# Reading a minibinder's interface with a response regulatory domain

The starting design is an 80-residue minibinder that lays its first and third helices against the target, a response regulatory domain-containing protein from Methylobacteriaceae.

Target sequence: MTREPTSPDTTPAAADLTEGQASEMDRPVILLVEDEALTIMDLGDVLENGGYETVQCASAERALSILQTRPEICGLVTDVELSGRANGFELANSVAEARPELPILIVSGRAAPDPERMPPGARFVSRPCSGEDILEILRELMRR

Starting design: SFKMPDLTGASEAEFLVSVQELFFAYLDLMNDPDRTPADLKKIKNDFKTMKDMLMENKNIEPKLKEKLKDYLIKLMKKVQ

All structures and binding effects here are computed rather than measured, and may be mistaken.

On binder helix 1, Gln20 hydrogen-bonds to the target backbone at Asp35 and Ala37, and Asn31 does so at Gln56. Between them, binder Phe23 covers target Ala37, Ile40 and Met41, Phe24 rests against Asp35 and Ala58, Leu27 meets Gln56 and Cys57, and Asp28 pairs with Arg62.

On helix 3, binder Leu68 and Tyr71 touch target Leu38 and Met41, respectively. Binder Lys67, Lys74 and Lys78 form salt bridges with target Asp42, Asp45 and Glu48. Each trial is compared with the working design, the best so far.

## Trial 1: Phe24→Trp

Is the predicted effect of Phe24→Trp on affinity enhancing, neutral or detrimental?

Result: Neutral. The larger ring on helix 1 trades packing against target Asp35 and Ala58 for a hydrogen bond to the Asp35 backbone, while binder Leu68 leaves target Leu38. The new bond may offset the lost packing. Phe24 stays.

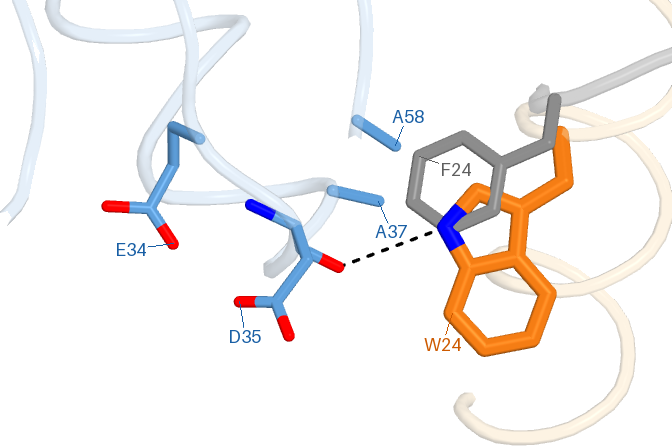
Phe24→Trp, with the old side chain gray, the new one orange, and target Glu34, Asp35, Ala37 and Ala58 blue. In every panel, a dashed line is a polar contact in that particular model; the text follows the consensus of the predictions, so the two can differ.

## Trial 2: Asp28→Pro and Lys74→Asn

Should we expect Asp28→Pro with Lys74→Asn to leave binding intact, or change it?

Result: Predicted binding changes for the worse. Pro28 only grazes target Arg62, giving up the salt bridge, and Asn74 replaces the bridge to target Asp45 with a hydrogen bond. Binder Phe24 gains contact with target Glu36. Proline lacks a backbone NH and may disturb helix 1, but either mutation could be responsible. Neither is kept.

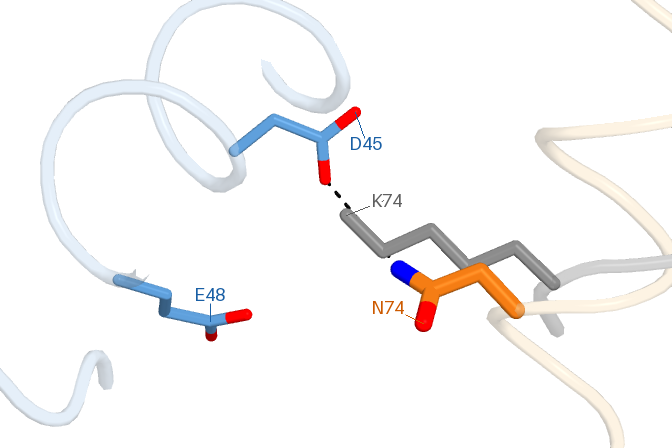
Lys74→Asn beside target Asp45 and Glu48.

## Trial 3: Lys74→Leu

Does Lys74→Leu weaken or strengthen predicted binding?

Result: Neither; it holds about steady. Leucine cannot pair with target Asp45 and finds no lasting contact of its own. This helix 3 salt bridge therefore seems dispensable, which shifts suspicion in the previous trial toward proline. The working design retains Lys74.

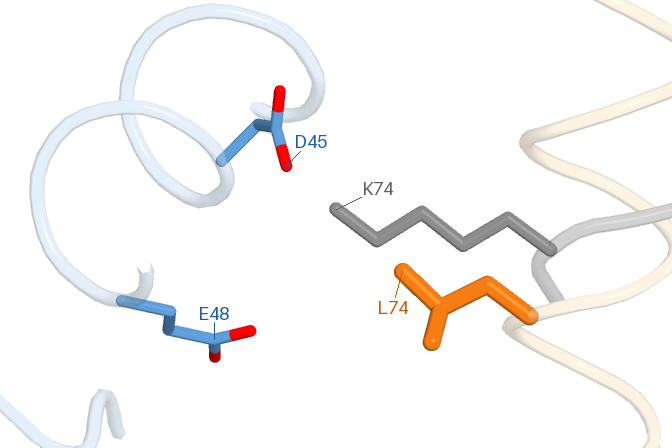
Lys74→Leu near target Asp45 and Glu48.

## Trial 4: Leu27→Arg

Is Leu27→Arg a gain, a loss or neutral for predicted binding?

Result: A large loss. Leucine lies against target Gln56 and Cys57, within helix 1's binding face. With arginine, the binder cannot be placed reliably, so there are no new contacts to interpret. A long, charged side chain is plausibly hard to accommodate against this target strand. The mutation is dropped.

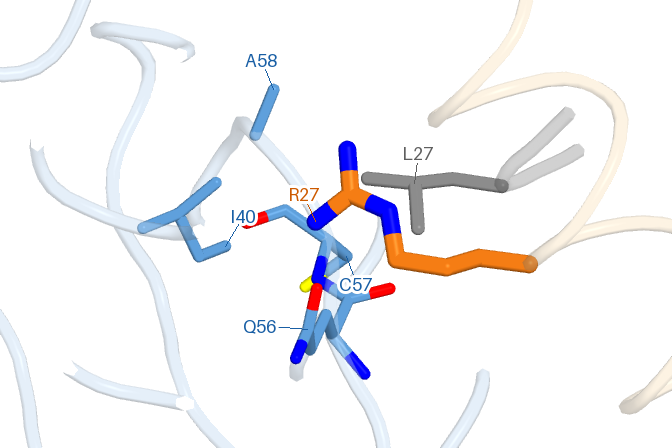
Leu27→Arg with target Ile40, Gln56, Cys57 and Ala58.

## Trial 5: Leu68→Phe

How would you classify Leu68→Phe for modelled affinity: enhancing, neutral or detrimental?

Result: Detrimental. The ring on helix 3 keeps leucine's contact with target Leu38 and also reaches Met41. Over on helix 1, however, binder Phe23 exchanges target Ala37 for Gln56, and binder Asn31 loses its bond to the Gln56 backbone. The extra bulk may shift how the whole binder sits. Leu68 stays.

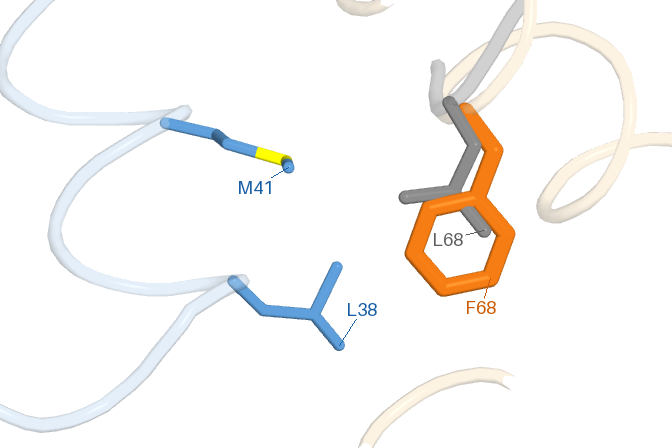
Leu68→Phe near target Leu38 and Met41, with the old binder superimposed on the new pose.

## Trial 6: Leu68→Phe and Lys74→Met

Would you expect Leu68→Phe with Lys74→Met to preserve binding, or alter it?

Result: The prediction alters for the worse. Phe68 has no stable partner this time, and Met74 leans on target Met41 instead of pairing with Asp45. Binder Gln20 also loses its bond to target Asp35. Since Phe68 is unfavorable alone, it is the likelier cause, though methionine may contribute. Both are dropped.

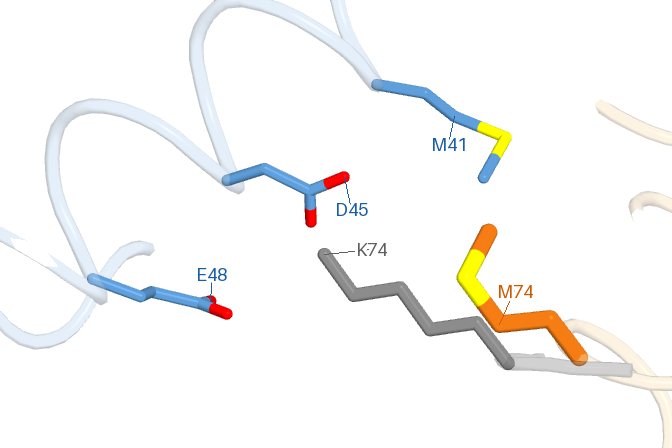
Lys74→Met with target Met41, Asp45 and Glu48.

## Trial 7: Gln20→Asn

Is Gln20→Asn predicted to weaken or strengthen binding?

Result: Strengthen it. Asparagine, one methylene shorter, keeps the hydrogen bonds to the target backbone at Asp35 and Ala37 while giving up packing against Ala37. Binder Tyr71 gains a bond to the backbone of target Asp42. A shorter side chain may let helix 1 settle more comfortably against the target. Asn20 enters the working design.

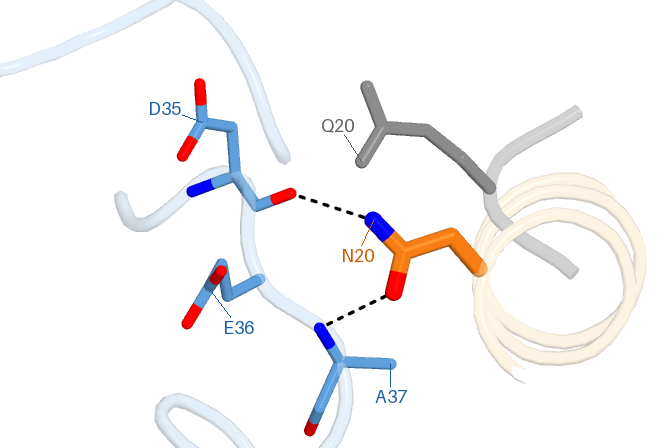
Gln20→Asn beside target Asp35, Glu36 and Ala37.

## Trial 8: Phe24→Trp alongside Asn20

With Asn20 in place, do we label Phe24→Trp a predicted gain, loss or neutral change?

Result: A large loss. In the working design, Phe24 now nestles among target Asp35, Glu36, Ala37, Ile40 and Ala58. Tryptophan retains only Asp35 and Ala58, and the bonds from binder Asn20 to target Asp35 and binder Tyr71 to target Asp42 disappear. The same mutation is neutral in trial 1, so a snugger fit may now leave less room for it. Phe24 stays.

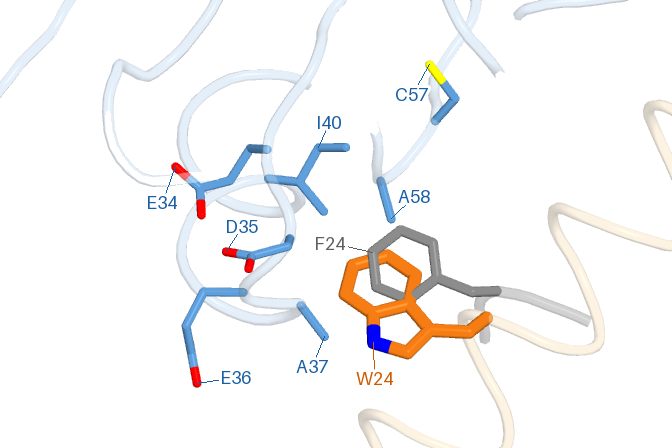
Phe24→Trp among target residues including Asp35, Glu36, Ala37, Ile40 and Ala58.

## Trial 9: Phe24→Tyr

Is Phe24→Tyr enhancing, neutral or detrimental to computed affinity?

Result: Detrimental. Tyrosine adds just a hydroxyl, yet it loses target Glu36, Ala37 and Ile40, keeping Asp35 and Ala58. Binder Tyr71 again loses its bond to target Asp42. The hydroxyl finds no hydrogen-bond partner on the target and may displace the ring. The mutation is not kept.

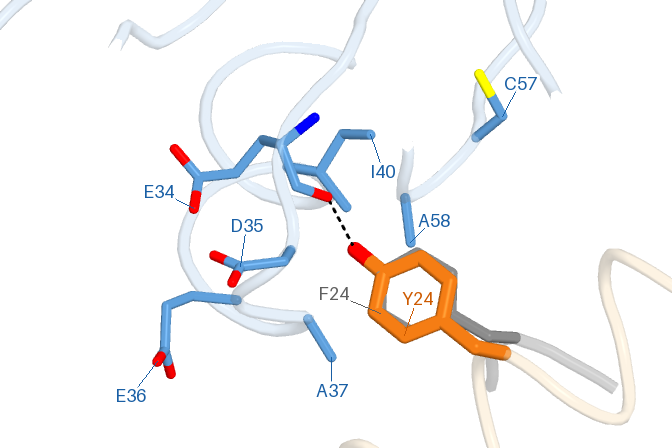
Phe24→Tyr among target residues including Asp35, Glu36, Ala37, Ile40 and Ala58.

## Trial 10: Asn20→Ser and Arg35→Asp

Should we expect Asn20→Ser with Arg35→Asp to change binding, or leave it intact?

Result: Predicted binding stays about intact. Ser20 loses asparagine's bonds to the target backbone and merely brushes Ala37. Binder position 35, in a loop, has no persistent target contact either way. Binder Asp28 and Leu68 let go of target Arg62 and Leu38, while the backbone of binder Asn31 gains a bond to Arg62. These contacts do not readily explain the unchanged outcome. Neither mutation is carried forward.

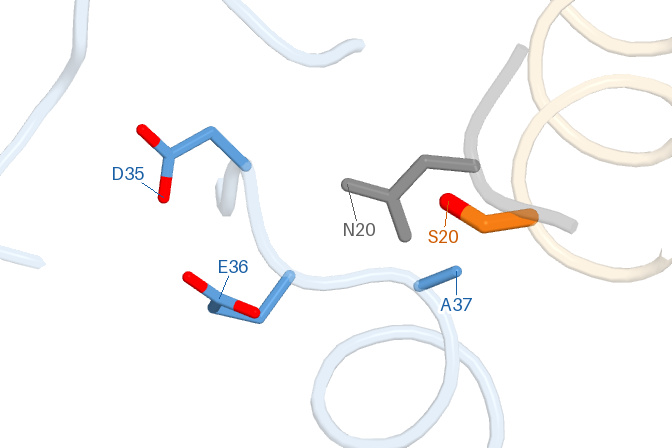
Asn20→Ser beside target Asp35, Glu36 and Ala37.

## Trial 11: Phe24→Leu

Does Phe24→Leu strengthen or weaken modelled binding?

Result: It weakens it. Of the ring's target partners, leucine reaches only Asp35. Binder Leu68 also loses target Leu38, and binder Tyr71 its bond to target Asp42. Hydrophobicity alone seems insufficient: with larger and smaller replacements faring worse alongside Asn20, this site appears to suit phenylalanine's shape. Phe24 remains.

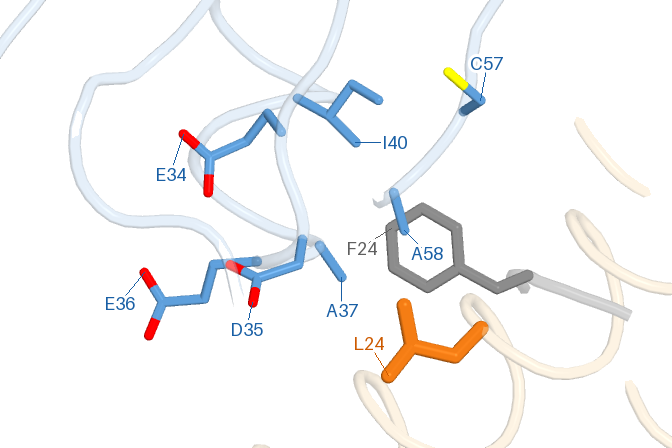
Phe24→Leu among target residues including Asp35, Glu36, Ala37, Ile40 and Ala58.

## Trial 12: Phe23→Tyr

For predicted binding, is Phe23→Tyr a gain, a loss or neutral?

Result: A gain. This helix 1 ring still covers target Ala37, Ile40 and Met41, and now hydrogen-bonds to Gln56 as well. Unlike at position 24, the added hydroxyl appears to find a partner without sacrificing packing. That may outweigh the lost salt bridge between binder Lys78 and target Glu48. Tyr23 joins the working design.

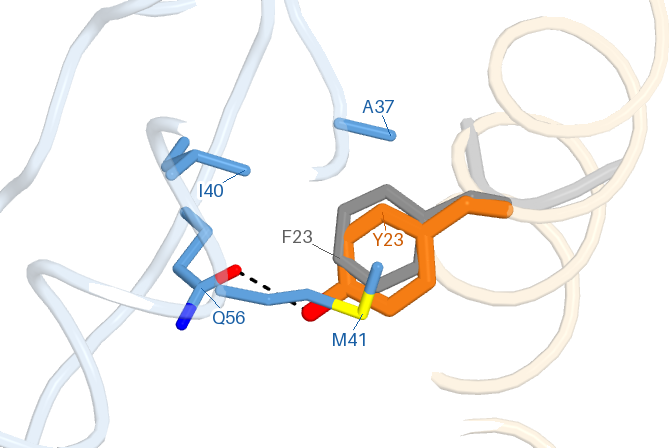
Phe23→Tyr with target Ala37, Ile40, Met41 and Gln56.

## Trial 13: Lys74→Arg

Would you class Lys74→Arg as enhancing, neutral or detrimental for predicted affinity?

Result: Neutral. Arginine preserves both the positive charge and the salt bridge to target Asp45. Together with the leucine trial, this suggests a tolerant position on helix 3. Lys74 stays.

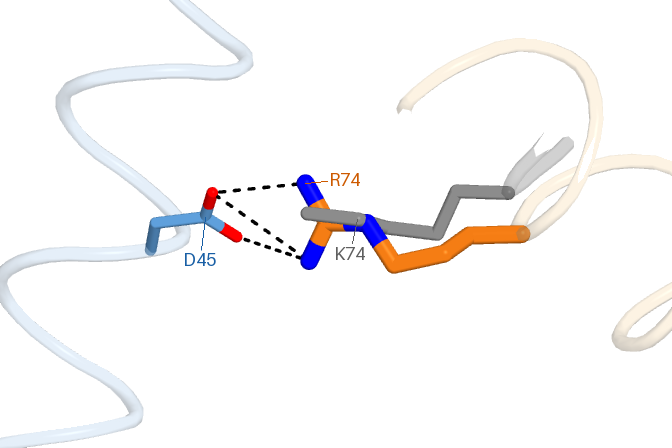
Lys74→Arg beside target Asp45.

## Trial 14: Pro5→Lys

Is Pro5→Lys expected to leave binding intact, or change it?

Result: Leave it essentially intact. Position 5 lies in a binder loop, where neither residue makes a lasting contact with the target. The added charge and flexibility are probably too remote to matter. Pro5 is retained.

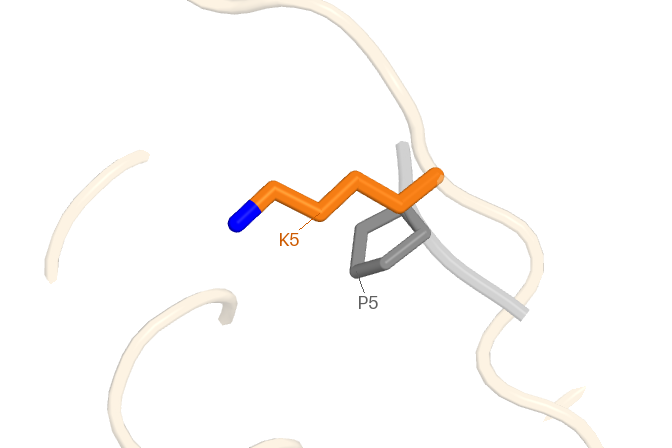
Pro5→Lys, with no target residue near enough to draw.

## Trial 15: Tyr23→Gln and Lys67→Tyr

Do Tyr23→Gln and Lys67→Tyr together weaken or strengthen predicted binding?

Result: They weaken it greatly. Gln23 keeps the bond to target Gln56 but abandons Ala37, Ile40 and Met41. On helix 3, Tyr67 touches target Met41 in place of the salt bridge to Asp42. Binder Phe24 loses target Glu36 and Ala37, and binder Leu68 loses target Leu38.

New contacts from binder Asn20, Asn31 and Lys78 to target Ala37, Ile66 and Glu48, respectively, do not compensate. Losing the ring at 23 is a plausible cause, but its effect cannot be separated from that of Tyr67. Both mutations are dropped.

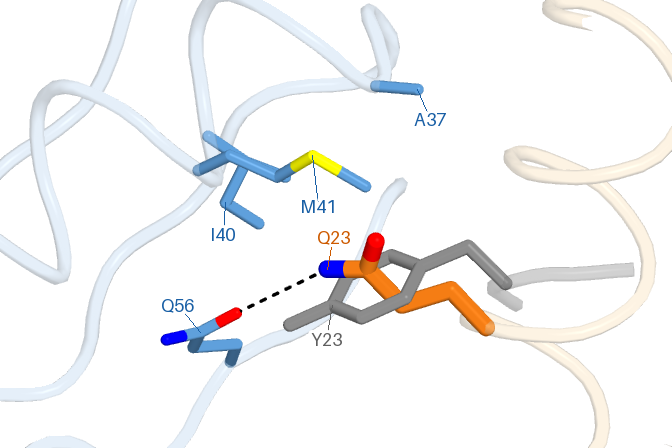
Tyr23→Gln with target Ala37, Ile40, Met41 and Gln56.

## Trial 16: Leu27→Val and Asp28→Glu

Which label fits Leu27→Val with Asp28→Glu for computed binding: gain, loss or neutral?

Result: Gain. On helix 1, the smaller Val27 still touches target Gln56, while the longer Glu28 keeps the salt bridge to target Arg62 and also lies against it. Binder Asn20 gains packing with target Ala37, and binder Asn31 and Lys78 recover their links to target Gln56 and Glu48. Binder Tyr71 gives up contact with target Leu38 and a bond to Asp45.

Less bulk at 27 and more reach at 28 may improve the fit, though neither mutation can be credited alone. Both are kept.

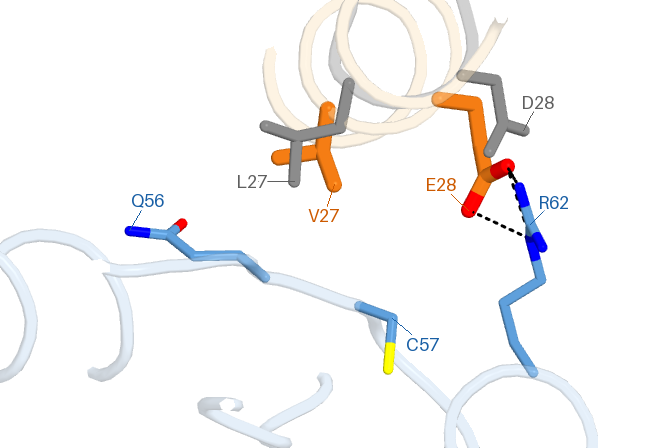
Leu27→Val and Asp28→Glu with target Gln56, Cys57 and Arg62.

## The design with Gln20→Asn, Phe23→Tyr, Leu27→Val and Asp28→Glu

The best design overall carries these four mutations, all on helix 1, and is predicted to bind far better than the start, with a confidently modelled interface.

Final design: SFKMPDLTGASEAEFLVSVNELYFAYVELMNDPDRTPADLKKIKNDFKTMKDMLMENKNIEPKLKEKLKDYLIKLMKKVQ

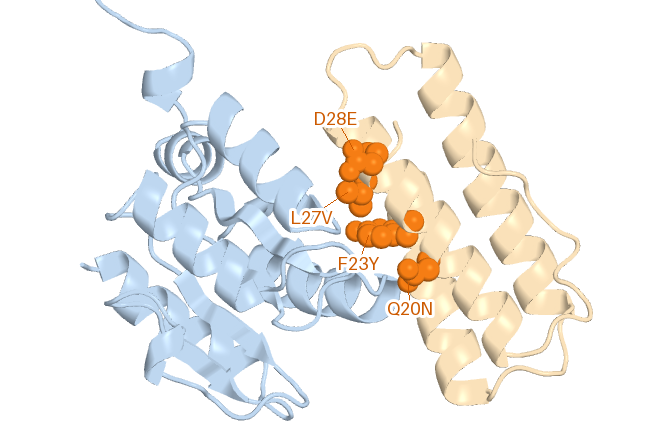
The whole final complex, with the target pale blue, the binder pale orange and the side chains that differ from the start as orange spheres.

So what does this target want from a binder? On helix 1, the predictions favor tyrosine at 23, covering the hydrophobic patch of target Ala37, Ile40 and Met41 while bonding to Gln56, and phenylalanine at 24, fitted between target Asp35, Ile40 and Ala58. They favor a short polar residue at 20, where asparagine reaches the target backbone, although serine is tolerated in a paired mutation. A compact hydrophobic residue at 27 does well together with glutamate at 28 facing target Arg62, and binder Asn31 adds a bond to the target strand.

On helix 3, the favored design sets Leu68 and Tyr71 against target Leu38 and Met41, with lysines at 67, 74 and 78 facing the target's acidic side chains. Position 74 also accepts leucine or arginine.

The predictions argue against arginine at binder position 27, phenylalanine at 68, probably proline at 28 and, once Asn20 is present, tryptophan, tyrosine or leucine at 24. Overall, they favor side chains that add a contact while leaving the central aromatic packing in place.